Designing a nanobody against an archaeal UspA domain protein

The target was an archaeal protein containing a UspA (universal stress protein) domain.

Target sequence: MPEIKKILVALDGSAQSFKSLQEAIYLARQCGATITGLCVLPLYTISLGKFTTSLRNQSMKEAKKFMAKAKVLSAQNGIVFNEKIVVSNHTSKISEYASDKKFDLIVMGSRGMNPLKELFLGSVANYTVHKSAIPVLVVK

Starting nanobody: QVQLQESGGGLVQAGGSLRLSCAVSGITDDILVFYWYRQAPGKQRELVAIINMLGISAYADSAKGRFTISRDNTKNTVYLQMDNLKPEDTAVYYCNAWAGGRSYWGQGTQVTVSS

Co-folded model of the target and the binder:
């Protein structure tokens, strides 16, 4: 098993995703690793005309805000944090990005923005666990 | 099987209010985007409002200031609060959910605004 030096954290701005970031920071300290935060924003089915331009711009602005918070939190714990914001409607984007960029570990919450307490895993987490060639840590 | 159940439509006098709901069941993917569309007789279906997973929303010009879209992720439900209704708002209203690379449509709910 290679050393853990590059950790990918899936972030969507939810409290659950920030819980996963805190665990990733702890592990990064133990391993001497860096963190990349990955936020996947939706690609809208409507063309990017007037109706969706402000939606897209506000969504990017909100994503940059919570990524800045993640960077500050990481830095306060001595961890280098790189932000990455991508646009995709595919649940595979997290595992694809991690593989393409040669990450050693994926850290993510068990749920995204839908925190139903009866569900075992959200669909993105479930897909990532099943399809990733890279170890996945799911934080509850 | 994924099902979208719209409710809250009906007959209302001009100046009145209605709240539409659309509950999604049978879905395991996070719903990235909810849409409300409407279609008046003899017209093309038109977008009314959008709300994404971050709670950021946008509106067609005809809806701005009168309609409010919101979502409750714990219930996989989207709402459309429609205030100060006008006869030109008369249409069948459809919800749409985008999740897991797929688009899902409701059956629609009739909104009729009398003068």
């Amino acid at each position: 098993m290679p050393e853990i030096k590059k950790i990918l954290v899936a972030l969507d701005g939810s409290a659950q995703s920030f819980k996963s970031l805190q665990e990733a920071i702890y592990l990064a300290r133990q391993c001497g690793a860096t963190i990349t935060g990955l936020c996947v924003l939706p690609l809208y089915t409507i063309s990017l005309g007037k109706f969706t331009t402000s939606l897209r711009n506000q969504s990017m602005k909100e994503a940059k805000k919570f990524m800045a918070k993640a960077k500050v939190l990481s830095a306060q714990n001595g961890i280098v944090f790189n932000e990455k914001i991508v646009v995709s409607n595919h649940t595979s984007k997290i595992s694809e990005y991690a593989s393409d960029k040669k990450f050693d570990l994926i850290v993510m919450g068990s749920r995204g923005m839908n925190p139903l307490k009866e569900l075992f895993l959200g669909s993105v987490a479930n897909y990532t666990v099943h399809k990733s060639a890279i170890p996945v840590l799911v934080v509850k | 099987q994924v099902q979208l159940q719209e409710s809250g439509g009906g007959l209302v006098q001009a100046g009145g209010s209605l709240r539409l709901s659309c509950a999604v069941s049978g879905i395991t993917d996070d719903i990235l985007v909810f849409y409300w569309y409407r279609q008046a007789p003899g017209k093309q279906r038109e977008l009314v409002a959008i709300i994404n997973m971050l709670g950021i929303s946008a509106y067609a010009d005809s809806a701005k200031g009168r309609f409010t879209i919101s979502r409750d992720n714990t219930k996989n439900t989207v709402y459309l609060q429609m205030d100060n209704l006008k006869p030109e708002d008369t249409a069948v209203y459809y919800c749409n959910a985008w999740a897991g690379g797929r688009s899902y449509w409701g059956q629609g709910t009739q909104v009729t605004v009398s003068s």

The site centred on target residues 40 to 46, a largely hydrophobic stretch running from a strand into a loop. Around it lay the target's helical residues F51, L55, S59 and F66, its N89 loop, and its segment from M113 to V124. Numbering is sequential along each chain and follows no antibody scheme.

All structures and effects on binding were computed with a model, and none was measured. Each variant was made from the best design so far, called the parent, and every swap was in the nanobody.

1. The swap W98Q replaced a CDR3 tryptophan that lay against target T45 and N89. Predicted affinity rose sharply, and the variant became the parent. The glutamine hydrogen-bonded to the backbone of target L43 and T45 and to the T45 side chain, while two framework bonds to target N114 disappeared. Either the new bonds or relief from a bulky ring could have explained the gain.

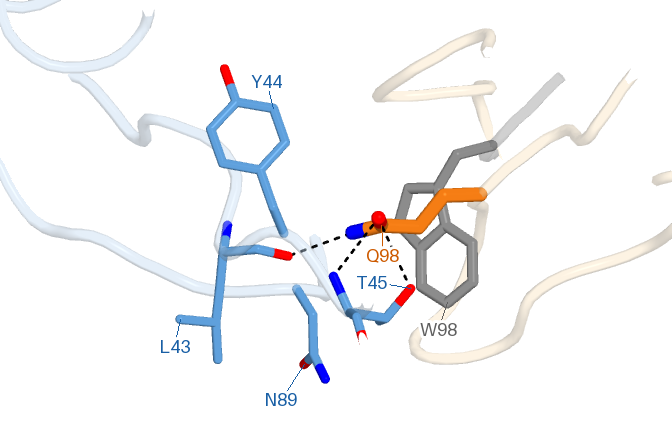
W98Q beside target L43, Y44, T45 and N89, with the old side chain gray, the new one orange and target residues blue. Dashes in these pictures mark polar contacts in a single prediction; the text goes by what most predictions agree on, which may be fewer bonds.

2. N52D, L54R and S57T changed CDR2, where N52 hydrogen-bonded to target Y44 and S59, L54 rested on target L41 and S59, and S57 grazed the helix. The variant ranked far lower. D52 lost both bonds, R54 reached target D12 and F66, and the binder's M53 left target L41 and P42. Placing charges against a largely nonpolar surface may have been costly, but no swap was isolated.

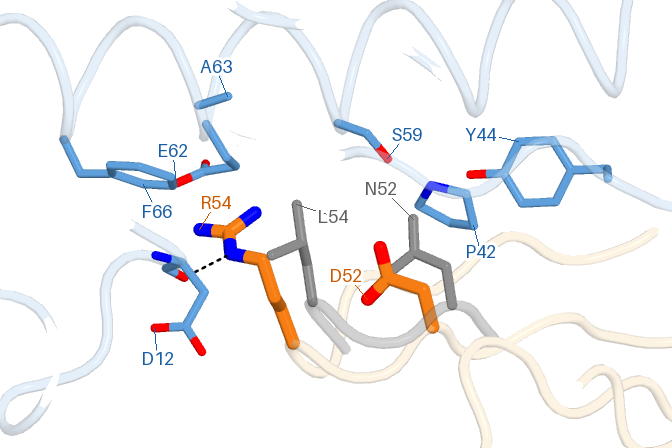
L54R and N52D near target D12, Y44, S59 and F66.

3. L54F enlarged the leucine that touched target L41 and S59. The swap was predicted to be harmless but no real help, so the parent stayed. The ring kept both contacts and added target E62 and F66. Leucine apparently already supplied the packing that mattered.

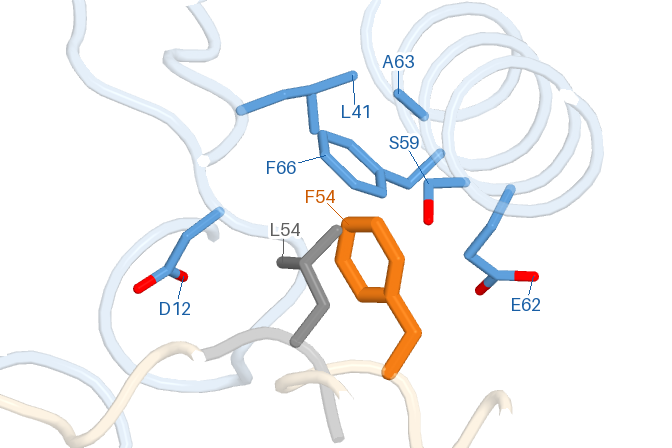
L54F among target L41, S59, E62 and F66.

4. V33G, M53F and Y59L came together. In CDR1, V33 sat on target P42 and Y44, while in CDR2, M53 met target L41 and P42 and Y59 brushed target F51. The combination was predicted to impair binding and was dropped. F53 touched target P42 and M113, but G33 held no stable contact, and the binder's Q98 lost its bonds to the target backbone. Removing the valine may have loosened the grip on the central loop.

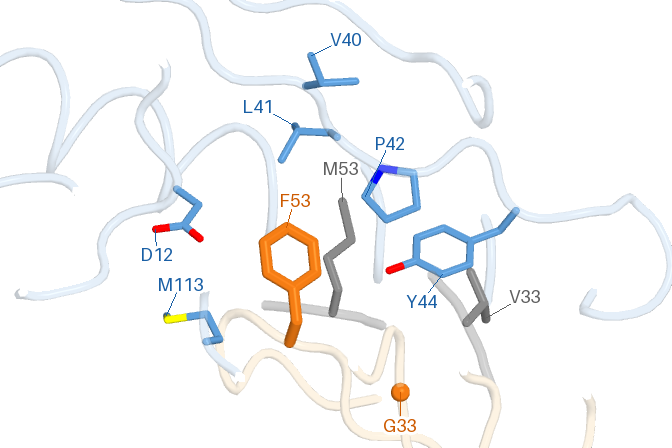
M53F and V33G with target L41, P42, Y44 and M113.

5. Q98V replaced the glutamine bonded to target L43 and T45 with a small nonpolar residue. Predicted affinity hardly moved, and Q98 was retained. Valine leaned on target N89 and made none of those hydrogen bonds. The earlier gain therefore probably owed more to removing tryptophan than to glutamine's bonds.

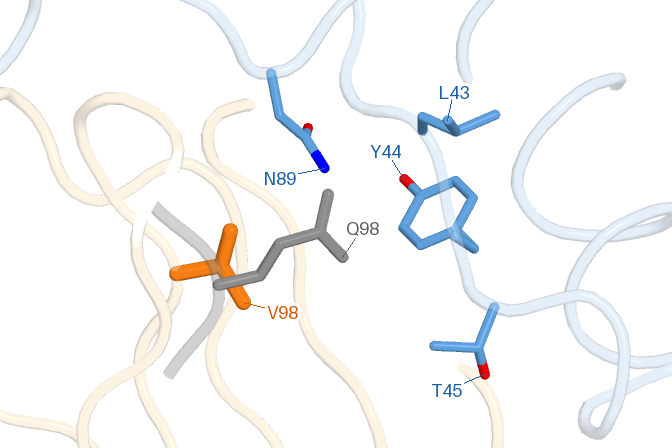
Q98V beside target L43, Y44, T45 and N89.

6. L54Y put tyrosine in place of the leucine on target L41 and S59. This variant ranked lower. The tyrosine lay against target D12, L41 and M113 and bonded to the target V40 backbone, while the binder's M53 lost target L41. Since phenylalanine was tolerated, the hydroxyl plausibly drew the ring into its neighbour's space.

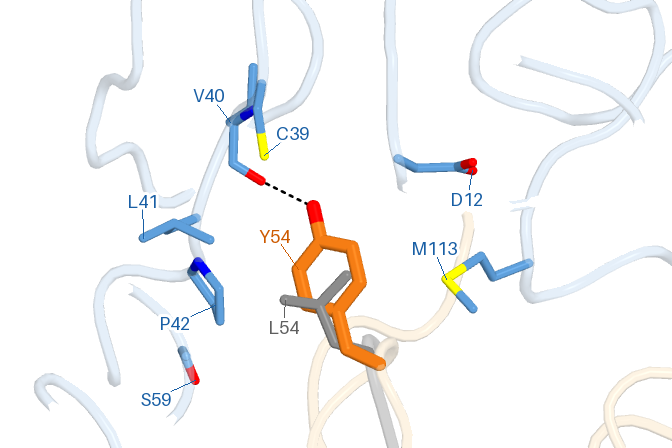
L54Y near target D12, V40, L41 and M113.

7. I56E, G100A and G101D altered two loops. I56 covered target L55 and Q58, G100 skimmed target N89 and H90, and G101 shared a backbone hydrogen bond with target N89. The set was predicted to be very harmful. The nanobody could not be placed reliably, so no new contacts could be read. A charge beside the target's leucine or lost CDR3 flexibility might have contributed.

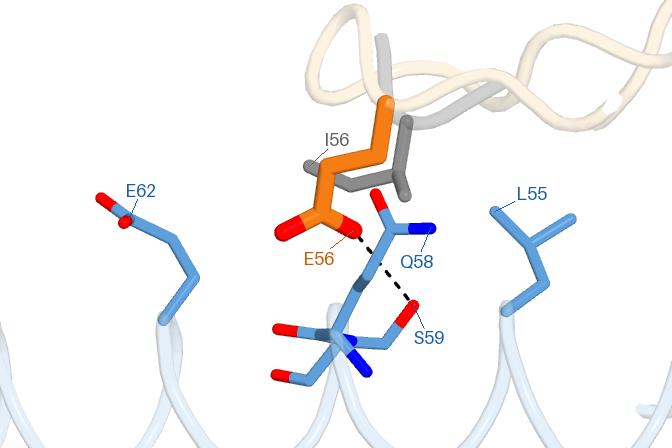
I56E with target L55, Q58, S59 and E62.

8. V33I, I50P and I56F changed three hydrophobic contacts: V33 on target P42 and Y44, I50 on target L48 and L55, and I56 on target L55 and Q58. Predicted affinity fell steeply. All three new residues still touched the target, but I33 lost target P42, and the binder's M53 lost target L41 and P42. Proline, which restricts the backbone, or the larger F56 may have displaced CDR2.

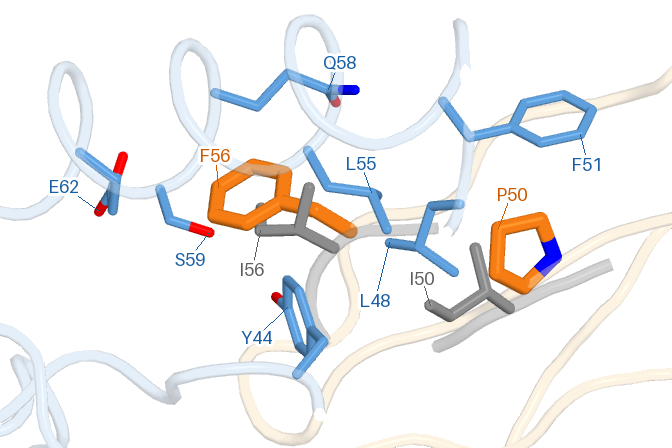
I56F and I50P along target F51, L55, Q58, S59 and E62.

9. D30Q, M53F and S57T were combined. D30 bonded to target S123 and touched target V124, M53 lay on target L41 and P42, and S57 was at the interface's edge. The variant ranked higher, and all three swaps were carried forward. F53 spread across target D12, L41, P42 and M113, Q30 kept a bond to target S123, and the binder's D29 gained one to the target V124 backbone. T57 stayed peripheral. Fuller packing by the ring was a plausible cause, although CDR1 could also have contributed.

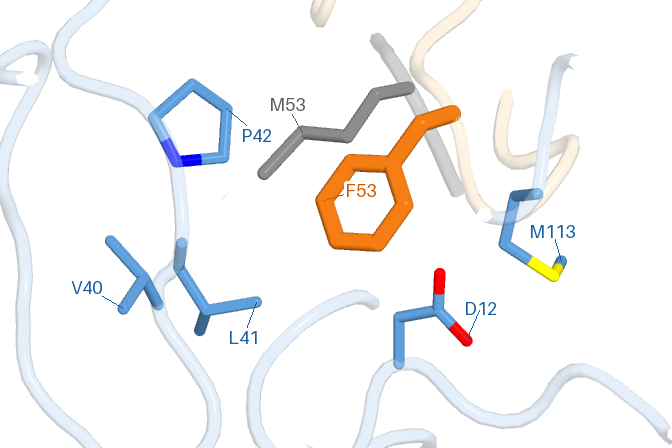
M53F among target D12, L41, P42 and M113.

10. N52G removed the side chain that bridged target Y44 and S59. This alone was predicted to impair binding severely. Glycine kept only a faint contact with target Y44, and the binder's D29 lost its hold on target S123 and V124. The asparagine's amide probably fixed the nanobody's position between the central loop and the helix.

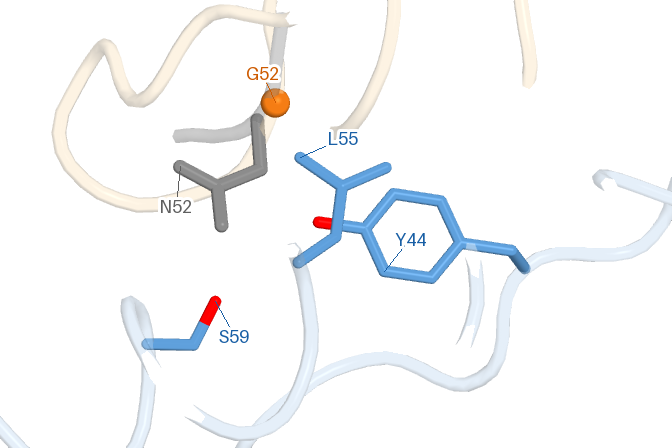
N52G beside target Y44, L55 and S59.

11. I50F introduced a ring where isoleucine rested on target L55. The result ranked far below the parent. Phenylalanine kept that contact and added target Y44, so the contacts did not explain the drop. The space may simply have been too tight for a ring.

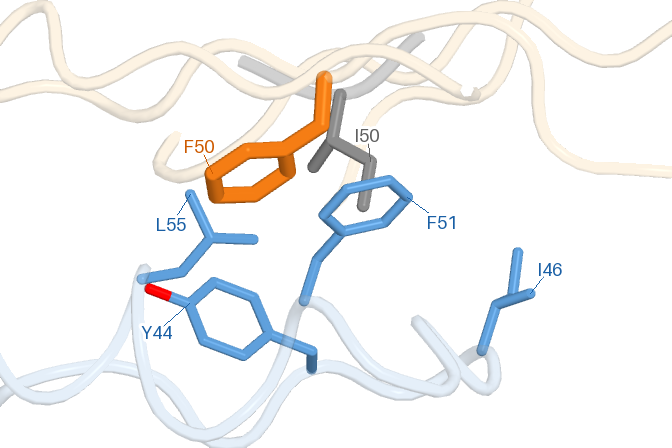
I50F near target Y44, I46, F51 and L55.

12. I27W, L32I and I50M replaced residues that, respectively, grazed target S123, touched target P42 and rested on target L55. Together they were predicted to be strongly harmful. W27 remained marginal, I32 lost stable contact, and M50 added target Y44. The framework also lost its packing between L47 and target F51, and a salt bridge from the binder's D61 to target K50 broke. Crowding at position 50 was again possible, as was a poorer fit at 32.

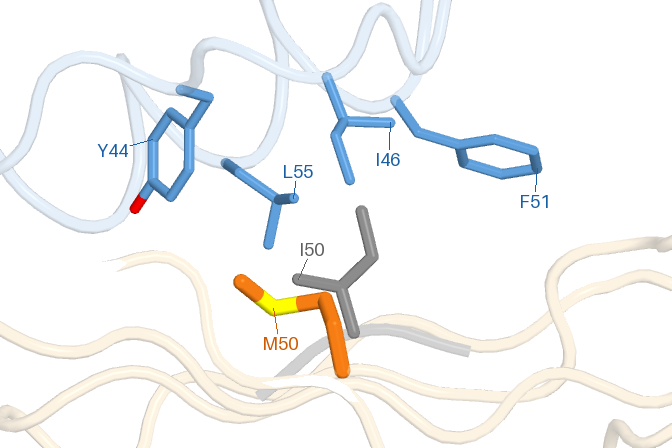
I50M with target Y44, I46, F51 and L55.

13. F53E put a carboxylate where the ring covered target D12, L41, P42 and M113. A large fall in predicted affinity followed. Of those contacts, glutamate kept only target P42. It likely suffered both from lost hydrophobic packing and from repulsion by the acidic target D12.

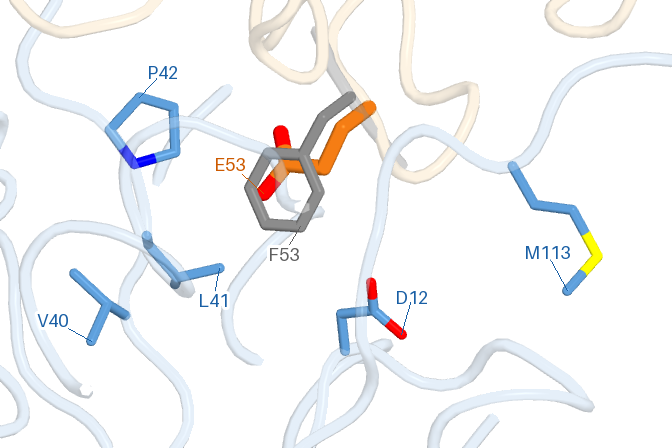
F53E among target D12, L41, P42 and M113.

14. L32R, V33I and G101F were made together. L32 touched target P42, V33 touched target P42 and Y44, and G101 now only brushed target N89. The swaps were predicted to improve binding and were kept. R32 retained target P42 while bonding to the target V40 backbone, I33 preserved valine's contacts, and F101 settled against target N89 and H90. Arginine can pack with its stem while bonding with its tip, and it or the new ring may have supplied the gain.

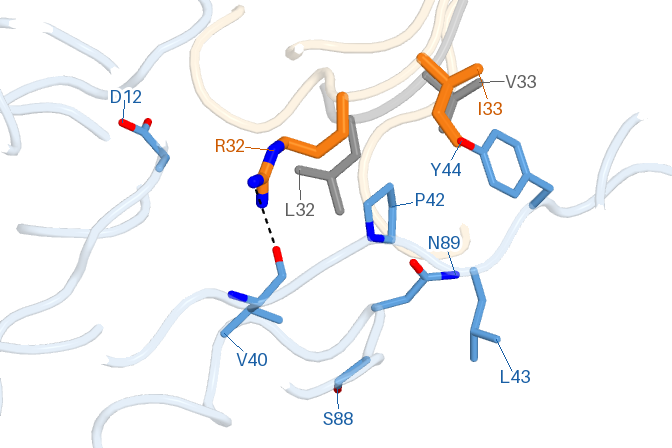
V33I and L32R beside target V40, P42 and Y44.

15. N52T, F53S and Y59L changed the asparagine bonded to target Y44 and S59, the ring on target D12, L41, P42 and M113, and a tyrosine skimming target F51. This variant ranked much lower. T52 made neither bond, S53 reached only target M113, and L59 stayed peripheral. The shorter side chains at 52 and 53 were the likely causes, consistent with the single swaps there.

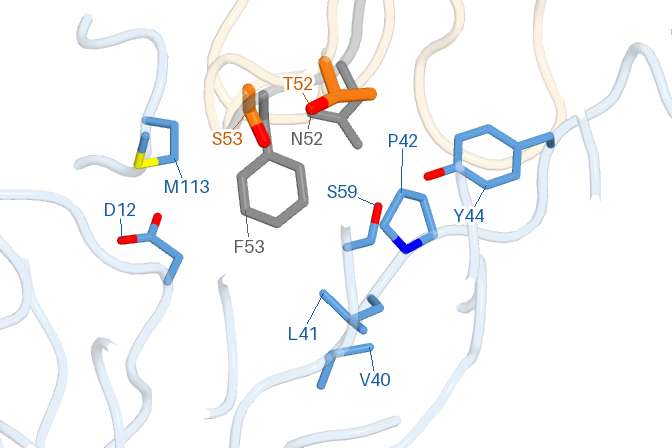
F53S and N52T near target L41, P42, Y44, S59 and M113.

The best design was variant 14, which carried D30Q, L32R, V33I, M53F, S57T, W98Q and G101F. It ranked far higher than the start, and its interface was predicted with confidence.

Final nanobody: QVQLQESGGGLVQAGGSLRLSCAVSGITDQIRIFYWYRQAPGKQRELVAIINFLGITAYADSAKGRFTISRDNTKNTVYLQMDNLKPEDTAVYYCNAQAGFRSYWGQGTQVTVSS

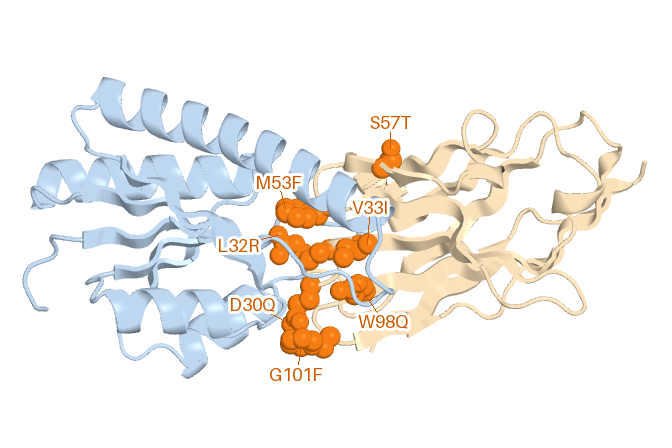
The whole final complex, with the target pale blue, the binder pale orange and side chains that differ from the start as orange spheres.

Overall, the predictions favored a binder anchored by CDR2. Asparagine at 52 bridged target Y44 and S59, and a large hydrophobic residue at 53, phenylalanine in the best design, covered target L41 and P42. Isoleucine at 50 suited target L55, while 54 accepted leucine or phenylalanine. In CDR3, position 98 did best with a modest side chain, either glutamine or valine. Evidence from combined swaps, and thus less certain, supported glutamine at 30, arginine at 32, a branched hydrophobic residue at 33 and 56, and phenylalanine at 101.

The predictions argued against tryptophan at 98, tyrosine at 54, phenylalanine at 50, an acid at 53 and losing the amide at 52. They rewarded side chains that fitted their space, and extra contacts alone did not reliably raise predicted affinity.